# Side chains at the interface of a minibinder and a DUF2141 protein

Our target was a DUF2141 domain-containing protein, possibly just one domain of it. The site combined a patch of largely hydrophobic strand residues with loops carrying aromatic and acidic side chains.

The target sequence: MRILLIALFLAPWTIFSQNNISVHVHNVPSNKGHINVAVYNSDATFLSFDGVFKAGTEVAHEGIVQLLIEDLPPGEYALAVFHDENGNGELDTNWLGVPKEKVAFSKGKMKTFGPPKYNECAFRIHSDYEINVEL

We started from this helical minibinder of 77 residues: SEAERQAALIRRFKFLKIGSMMAIGRVEGGEVSPELARELRAFIREGRRAREVIKSPKYRREAQELIEKLREALARQ

In silico complex, binder last:
């Protein structure tokens, strides 16, 4: 009976334009390992194991590494970036296990007691976007 | 491949450690709130999941250690 009303709804034309985030990671100290980026889209999922919205990885090069994160709808996001110098993923040197110089965030800085909050890192995109992140 | 999946899981675990350290640091700074307690419980669940799916003995041990630190922090709420 109500099937005819549903049949007029065509999901394909609701596909929005894909947007890319071009991430420029500055102050990469060496050509060792990889630069890893995680994209989060809410405070509830920020830095979670299961709540990574998108991810990217790129071979590290001294200086500036560019990563392209594709296929993001318009909306709010935050980035976390980690330089994994040895490829096996060693994070370390204090009881917290994360040296500040290997981690960066969109719009936010690592603090004495850990990373910034999601809302300190968050930015909105409406189209293709470019962002600089400094290690 | 399975090796690529394990590498990705380890990277996700490292981001989890970063988030967990944020929550623990807030406890060490004296914060007490229902919101922080919820965050700590969520990180504990995520740490257990990391321990279940990561095959590396090294990272399984690190996940267990993280869970223990998070439980200590939660107990102070």
């Amino acid at each position: 009976m109500r099937i005819l009303l549903i049949a007029l709804f065509l999901a394909p034309w609701t596909i929005f334009s894909q947007n890319n985030i071009s991430v420029h990671v500055h102050n990469v100290p060496s050509n060792k390992g990889h630069i890893n980026v995680a994209v989060y889209n809410s405070d509830a999922t920020f830095l979670s194991f299961d709540g990574v919205f998108k991810a990217g990885t790129e071979v590290a090069h001294e200086g500036i590494v560019q990563l392209l994160i594709e296929d993001l709808p318009p909306g709010e996001y935050a980035l976390a970036v980690f330089h994994d110098e040895n490829g096996n993923g060693e994070l370390d040197t204090n009881w917290l296990g994360v040296p500040k110089e290997k981690v960066a965030f969109s719009k936010g800085k690592m603090k004495t007691f850990g990373p910034p909050k999601y809302n300190e890192c968050a930015f909105r995109i409406h189209s293709d976007y470019e962002i600089n992140v400094e290690l | 491949s399975e090796a690529e999946r394990q590498a990705a899981l380890i990277r996700r675990f490292k981001f989890l450690k970063i988030g967990s350290m944020m929550a623990i640091g807030r406890v060490e700074g004296g914060e007490v709130s229902p919101e922080l307690a919820r965050e700590l419980r969520a990180f504990i669940r995520e740490g257990r999941r990391a321990r279940e799916v990561i095959k590396s003995p090294k990272y399984r041990r690190e996940a267990q250690e993280l869970i223990e630190k998070l439980r200590e922090a939660l107990a102070r709420q």

Every structure here was predicted, and every outcome came from a computed rating of the interface, with nothing measured. Each mutant was compared with the best design up to that point, which I'll call the parent sequence.

## The target loop around F49 and D50

Let's begin on the binder's second helix, with R49K. This mutant scored below the parent sequence and was dropped. Arginine and lysine both lay against target F49 and formed a salt bridge with D50, so the contacts did not explain the difference.

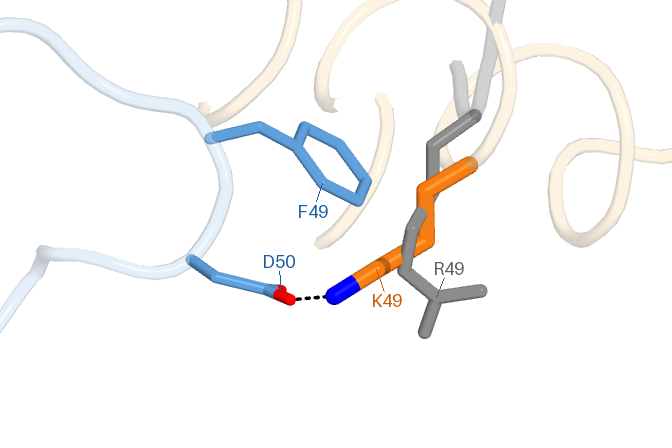
R49K beside target F49 and D50, with the old side chain in gray, the new one in orange and the target residues in blue. In every panel, a dashed line is a polar contact in that particular model; the text goes by what most predictions agree on, which may be fewer bonds.

On the first helix, R12L scored far below the parent sequence. The arginine had rested on target F49, hydrogen-bonded to its backbone and paired with D50. With leucine, the binder could not be placed reliably, perhaps because a hydrocarbon side chain can supply neither polar interaction.

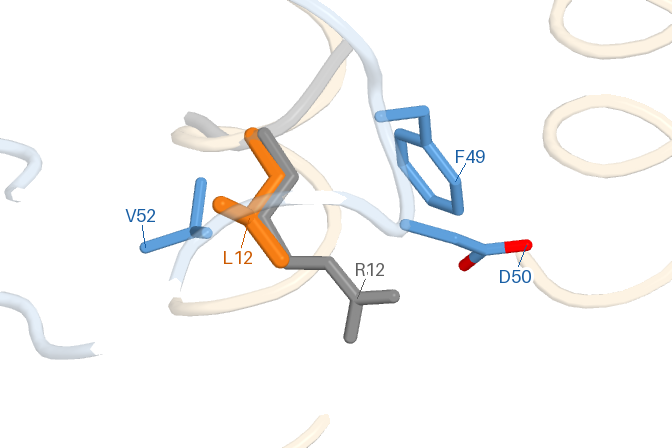
R12L with target F49, D50 and V52.

R12E, at the same position, was also far inferior by the score, and its placement was again uncertain. Glutamate may have been repelled by target D50, but since neutral leucine also did badly, the loss of arginine's interactions was the likelier common cause. The binder kept R12.

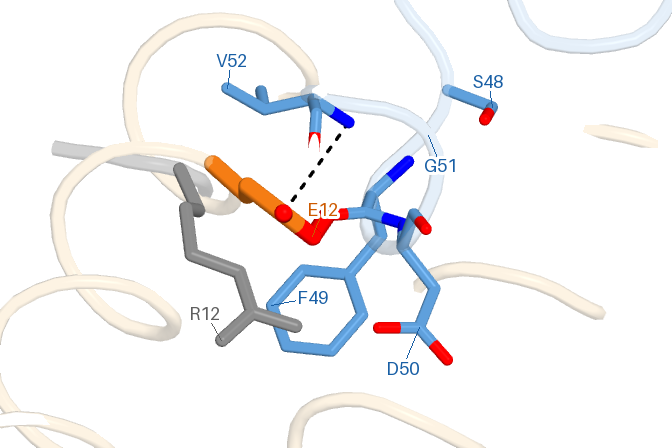
R12E alongside the target loop from S48 to V52.

The next mutant combined M21Y and E46Q, and it scored above the parent sequence. On the first helix, methionine had only grazed target G97, whereas tyrosine leaned on L96. On the second, glutamine kept glutamate's hydrogen bonds to the backbone of target F49 and D50, while removing a negative charge next to D50. Relief of that repulsion was plausible, but neither change was tested alone. Both were carried forward.

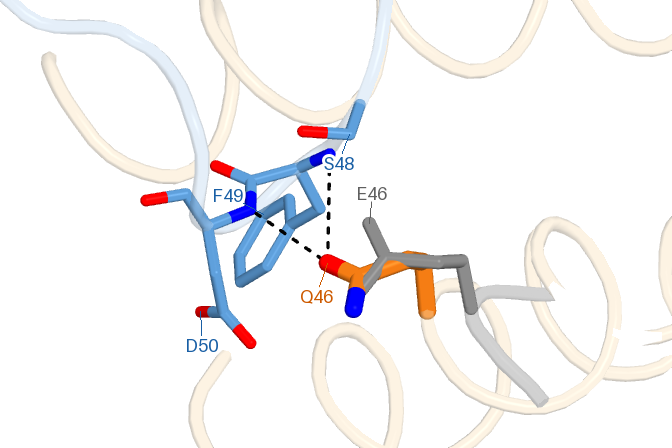
E46Q with target S48, F49 and D50.

## The target strands and the neighbouring loop

F15S fell far below this new parent sequence in score. From the first helix, phenylalanine had covered target N36, V37, A38, A80, V81 and F82. Serine offered a hydrogen bond to target Y40, apparently a poor exchange for so much buried surface. Binder L9 also lost touch with target F49, and binder Q46 with target S48.

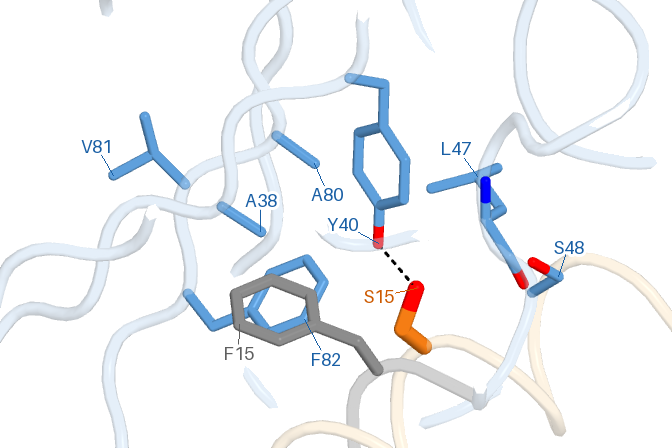
F15S among target residues including A38, Y40, A80, V81 and F82.

A50L, on the second helix, was far inferior by the score. Alanine had sat directly against target F49, and the leucine mutant gave no dependable arrangement of the complex. The space beside that ring may have suited only a small nonpolar group.

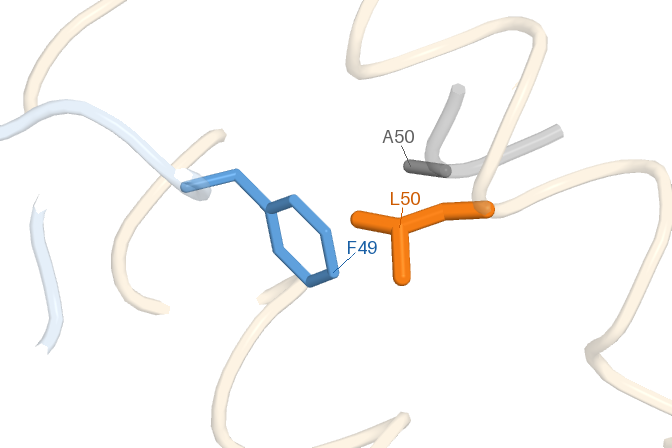
A50L next to target F49.

I18L scored below the parent sequence. Isoleucine on the first helix had touched target F82 and V103, while leucine touched V103 and F105. Binder K14 gained contact with target G89, and binder K58 a salt bridge with target E90, without making up the difference. Isoleucine's branching probably fitted these strands better.

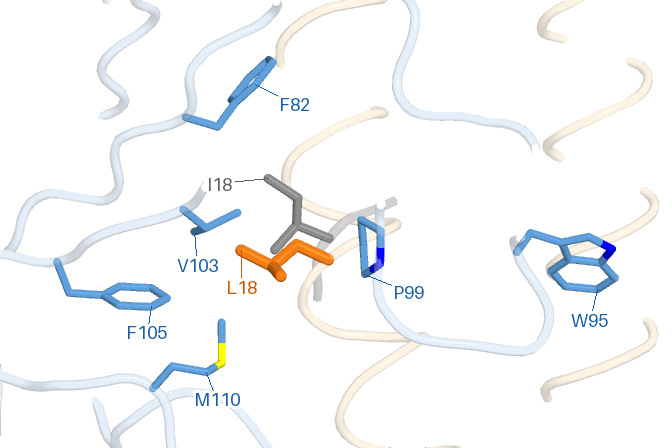
I18L with target residues including F82, V103 and F105.

With R11T, the score dropped far below that of the parent sequence. Arginine had stretched from the first helix across target N36 and T57. The shorter threonine hydrogen-bonded to N36 but no longer reached T57, and binder Q46 lost its hydrogen bond to the backbone of target D50. Either loss could have mattered.

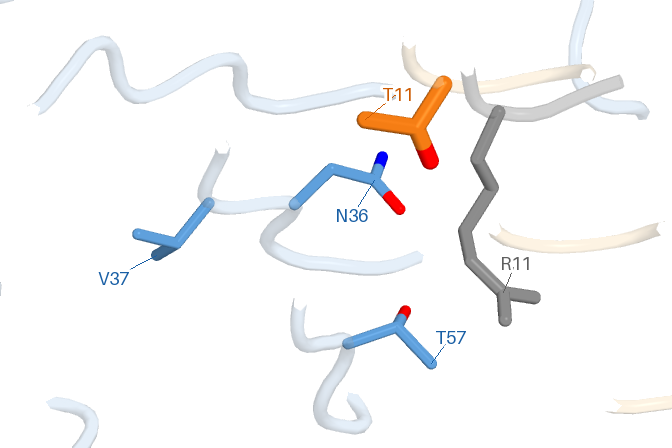
R11T with target N36, V37 and T57.

Q46M also scored far below the parent sequence, which therefore stayed as it was. Glutamine had lain along target S48, F49 and D50, bonding to the loop's backbone. Methionine is similar in size but has no amide, which may explain why the prediction did not settle on a position for the binder.

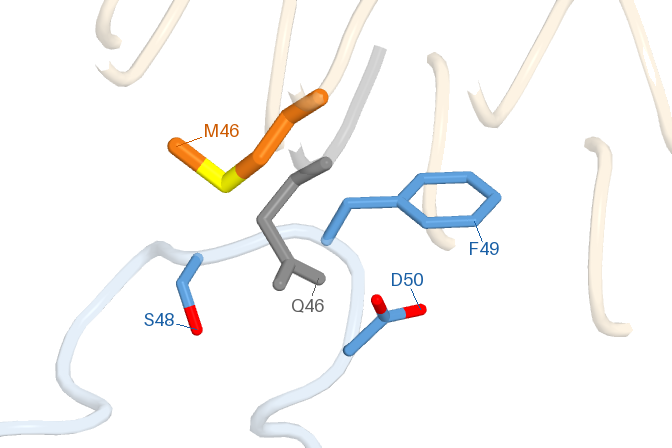
Q46M beside target S48, F49 and D50.

I54V, in a binder loop, was superior by the score and became part of the parent sequence. Isoleucine had only brushed target F49, and the smaller valine made no consistent contact with the target. The contacts left this gain unexplained.

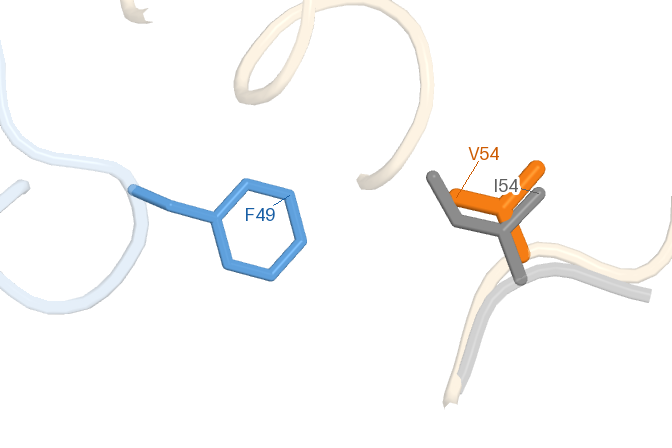
I54V and target F49.

Back on the first helix, R11K scored far below the updated parent sequence. Lysine kept the positive charge, yet it behaved like threonine, hydrogen-bonding to target N36 and losing T57. Together, the two mutants suggested that arginine's reach and flat guanidinium group mattered more than charge alone.

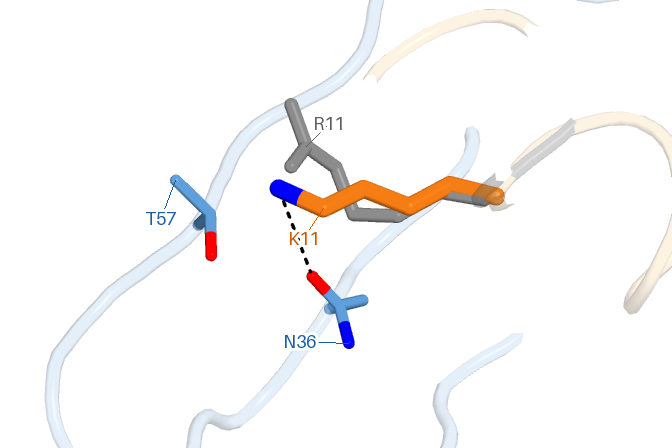
R11K with target N36 and T57.

## Around target F49 and the edges of the site

The pair L9F and F43V was far inferior by the score. Phenylalanine at binder position 9 still met target F49, while valine at 43 gave up a faint contact with target L47. Elsewhere, binder R11 lost target T57, binder R12 lost its bond to the target F49 backbone, and binder Q46 no longer rested against target D50. This suggested a wider shift, which could not be assigned to either change alone.

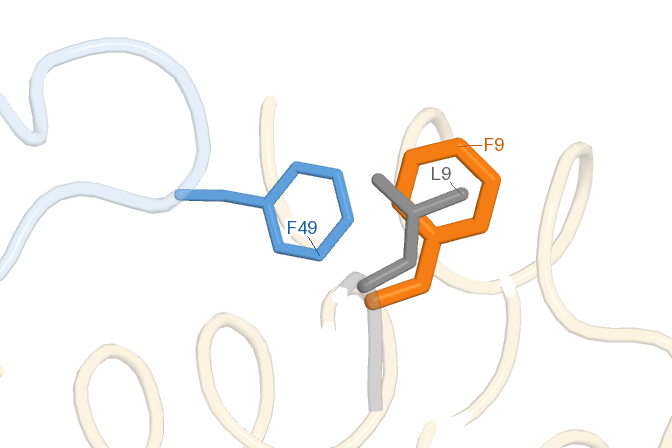
L9F beside target F49.

Another pair, F13L and K69L, scored below the parent sequence. Leucine at binder position 13 touched target F49 as phenylalanine had, and position 69, on the third helix, had no lasting target contact in either form. Losing an aromatic partner for F49 was one possible cause, and an effect on the binder's own fold another. Neither pair was kept.

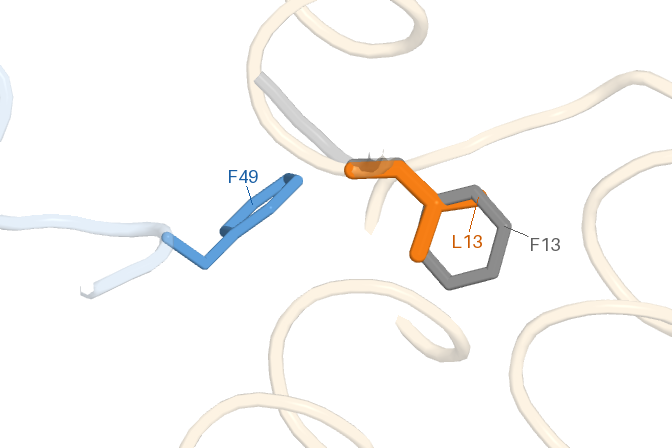
F13L beside target F49.

M22F scored about level with the parent sequence, so methionine stayed. On the first helix, it had already reached target M110, G114 and P115. Phenylalanine kept those neighbours and added V98, suggesting that these loops accepted either hydrophobic side chain.

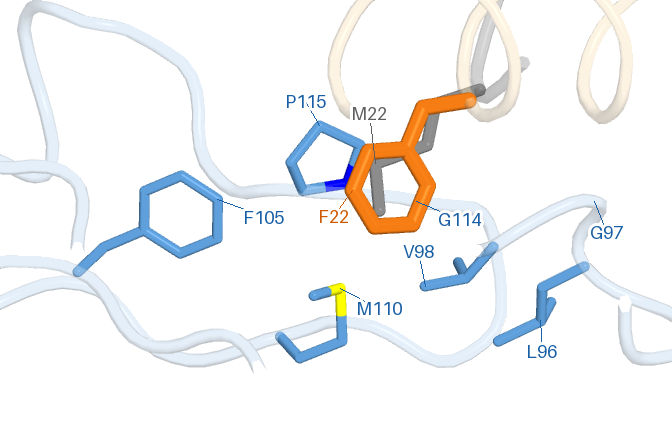
M22F among target residues including V98, M110, G114 and P115.

A50S was far inferior by the score, although serine touched target F49 just as alanine had. Burying a hydroxyl against an aromatic ring may have been costly. Taken with A50L, this pointed to a position that needed to be both small and nonpolar.

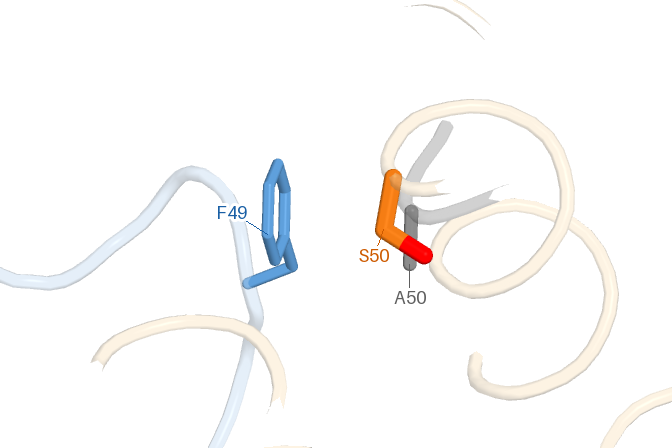
A50S next to target F49.

A42L scored above the parent sequence and was carried forward. Alanine on the second helix had made no regular contact with the target, whereas the longer leucine reached target S48. Binder R12 gained a hydrogen bond to the backbone of target V52, and binder F43 settled against target L47, though binder L16 lost target F49. The larger side chain seemed to improve the overall fit along this loop.

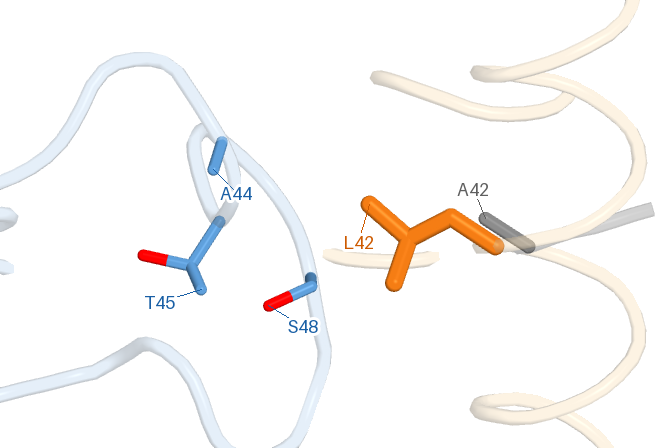
A42L with target A44, T45 and S48.

## The strand surface around target F82

F15L was inferior to that parent sequence by the score and was set aside. Of the broad strand patch under the phenylalanine ring, leucine retained only target F82, and binder R12 lost its bond to the target V52 backbone. As with serine, the smaller side chain apparently left too much of the patch uncovered.

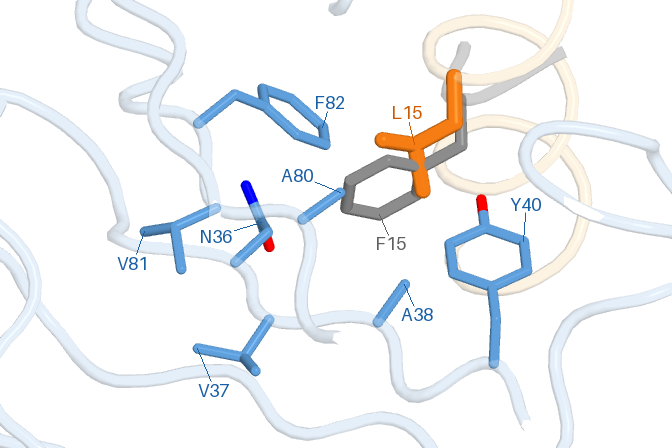
F15L with target N36, V37, A38, Y40, A80, V81 and F82.

## The whole interface

The best design overall carried M21Y, A42L, E46Q and I54V. It scored far above the starting design, and its interface was predicted with confidence.

Its sequence was: SEAERQAALIRRFKFLKIGSYMAIGRVEGGEVSPELARELRLFIRQGRRAREVVKSPKYRREAQELIEKLREALARQ

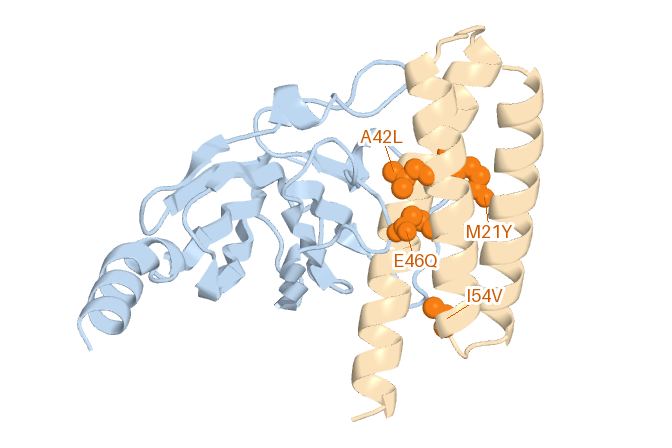
The final complex, with the target in pale blue, the binder in pale orange and the side chains that differ from the start as orange spheres.

So what did this target want from a binder? Over the strands, the predictions favored a broad aromatic ring at binder position 15, isoleucine at 18, and arginine at 11 reaching across target N36 and T57. Around target F49, they favored a nonpolar enclosure made from binder L9, F13, A50 and V53, with leucine at 42 extending the contact to target S48. Binder position 22 accepted methionine or phenylalanine.

The favored polar groups were binder R12 and Q46, bonding to the backbone of the target's F49 loop, and binder R49, pairing with target D50. Binder K14 and K58 formed salt bridges with target D84 and E90, though neither was varied.

The predictions argued against shrinking binder position 15, adding bulk or polarity at 50, and removing hydrogen-bonding groups at 12 or 46. They also suggested keeping acidic side chains away from target D50, and they did not support lysine as a stand-in for arginine at binder positions 11 or 49.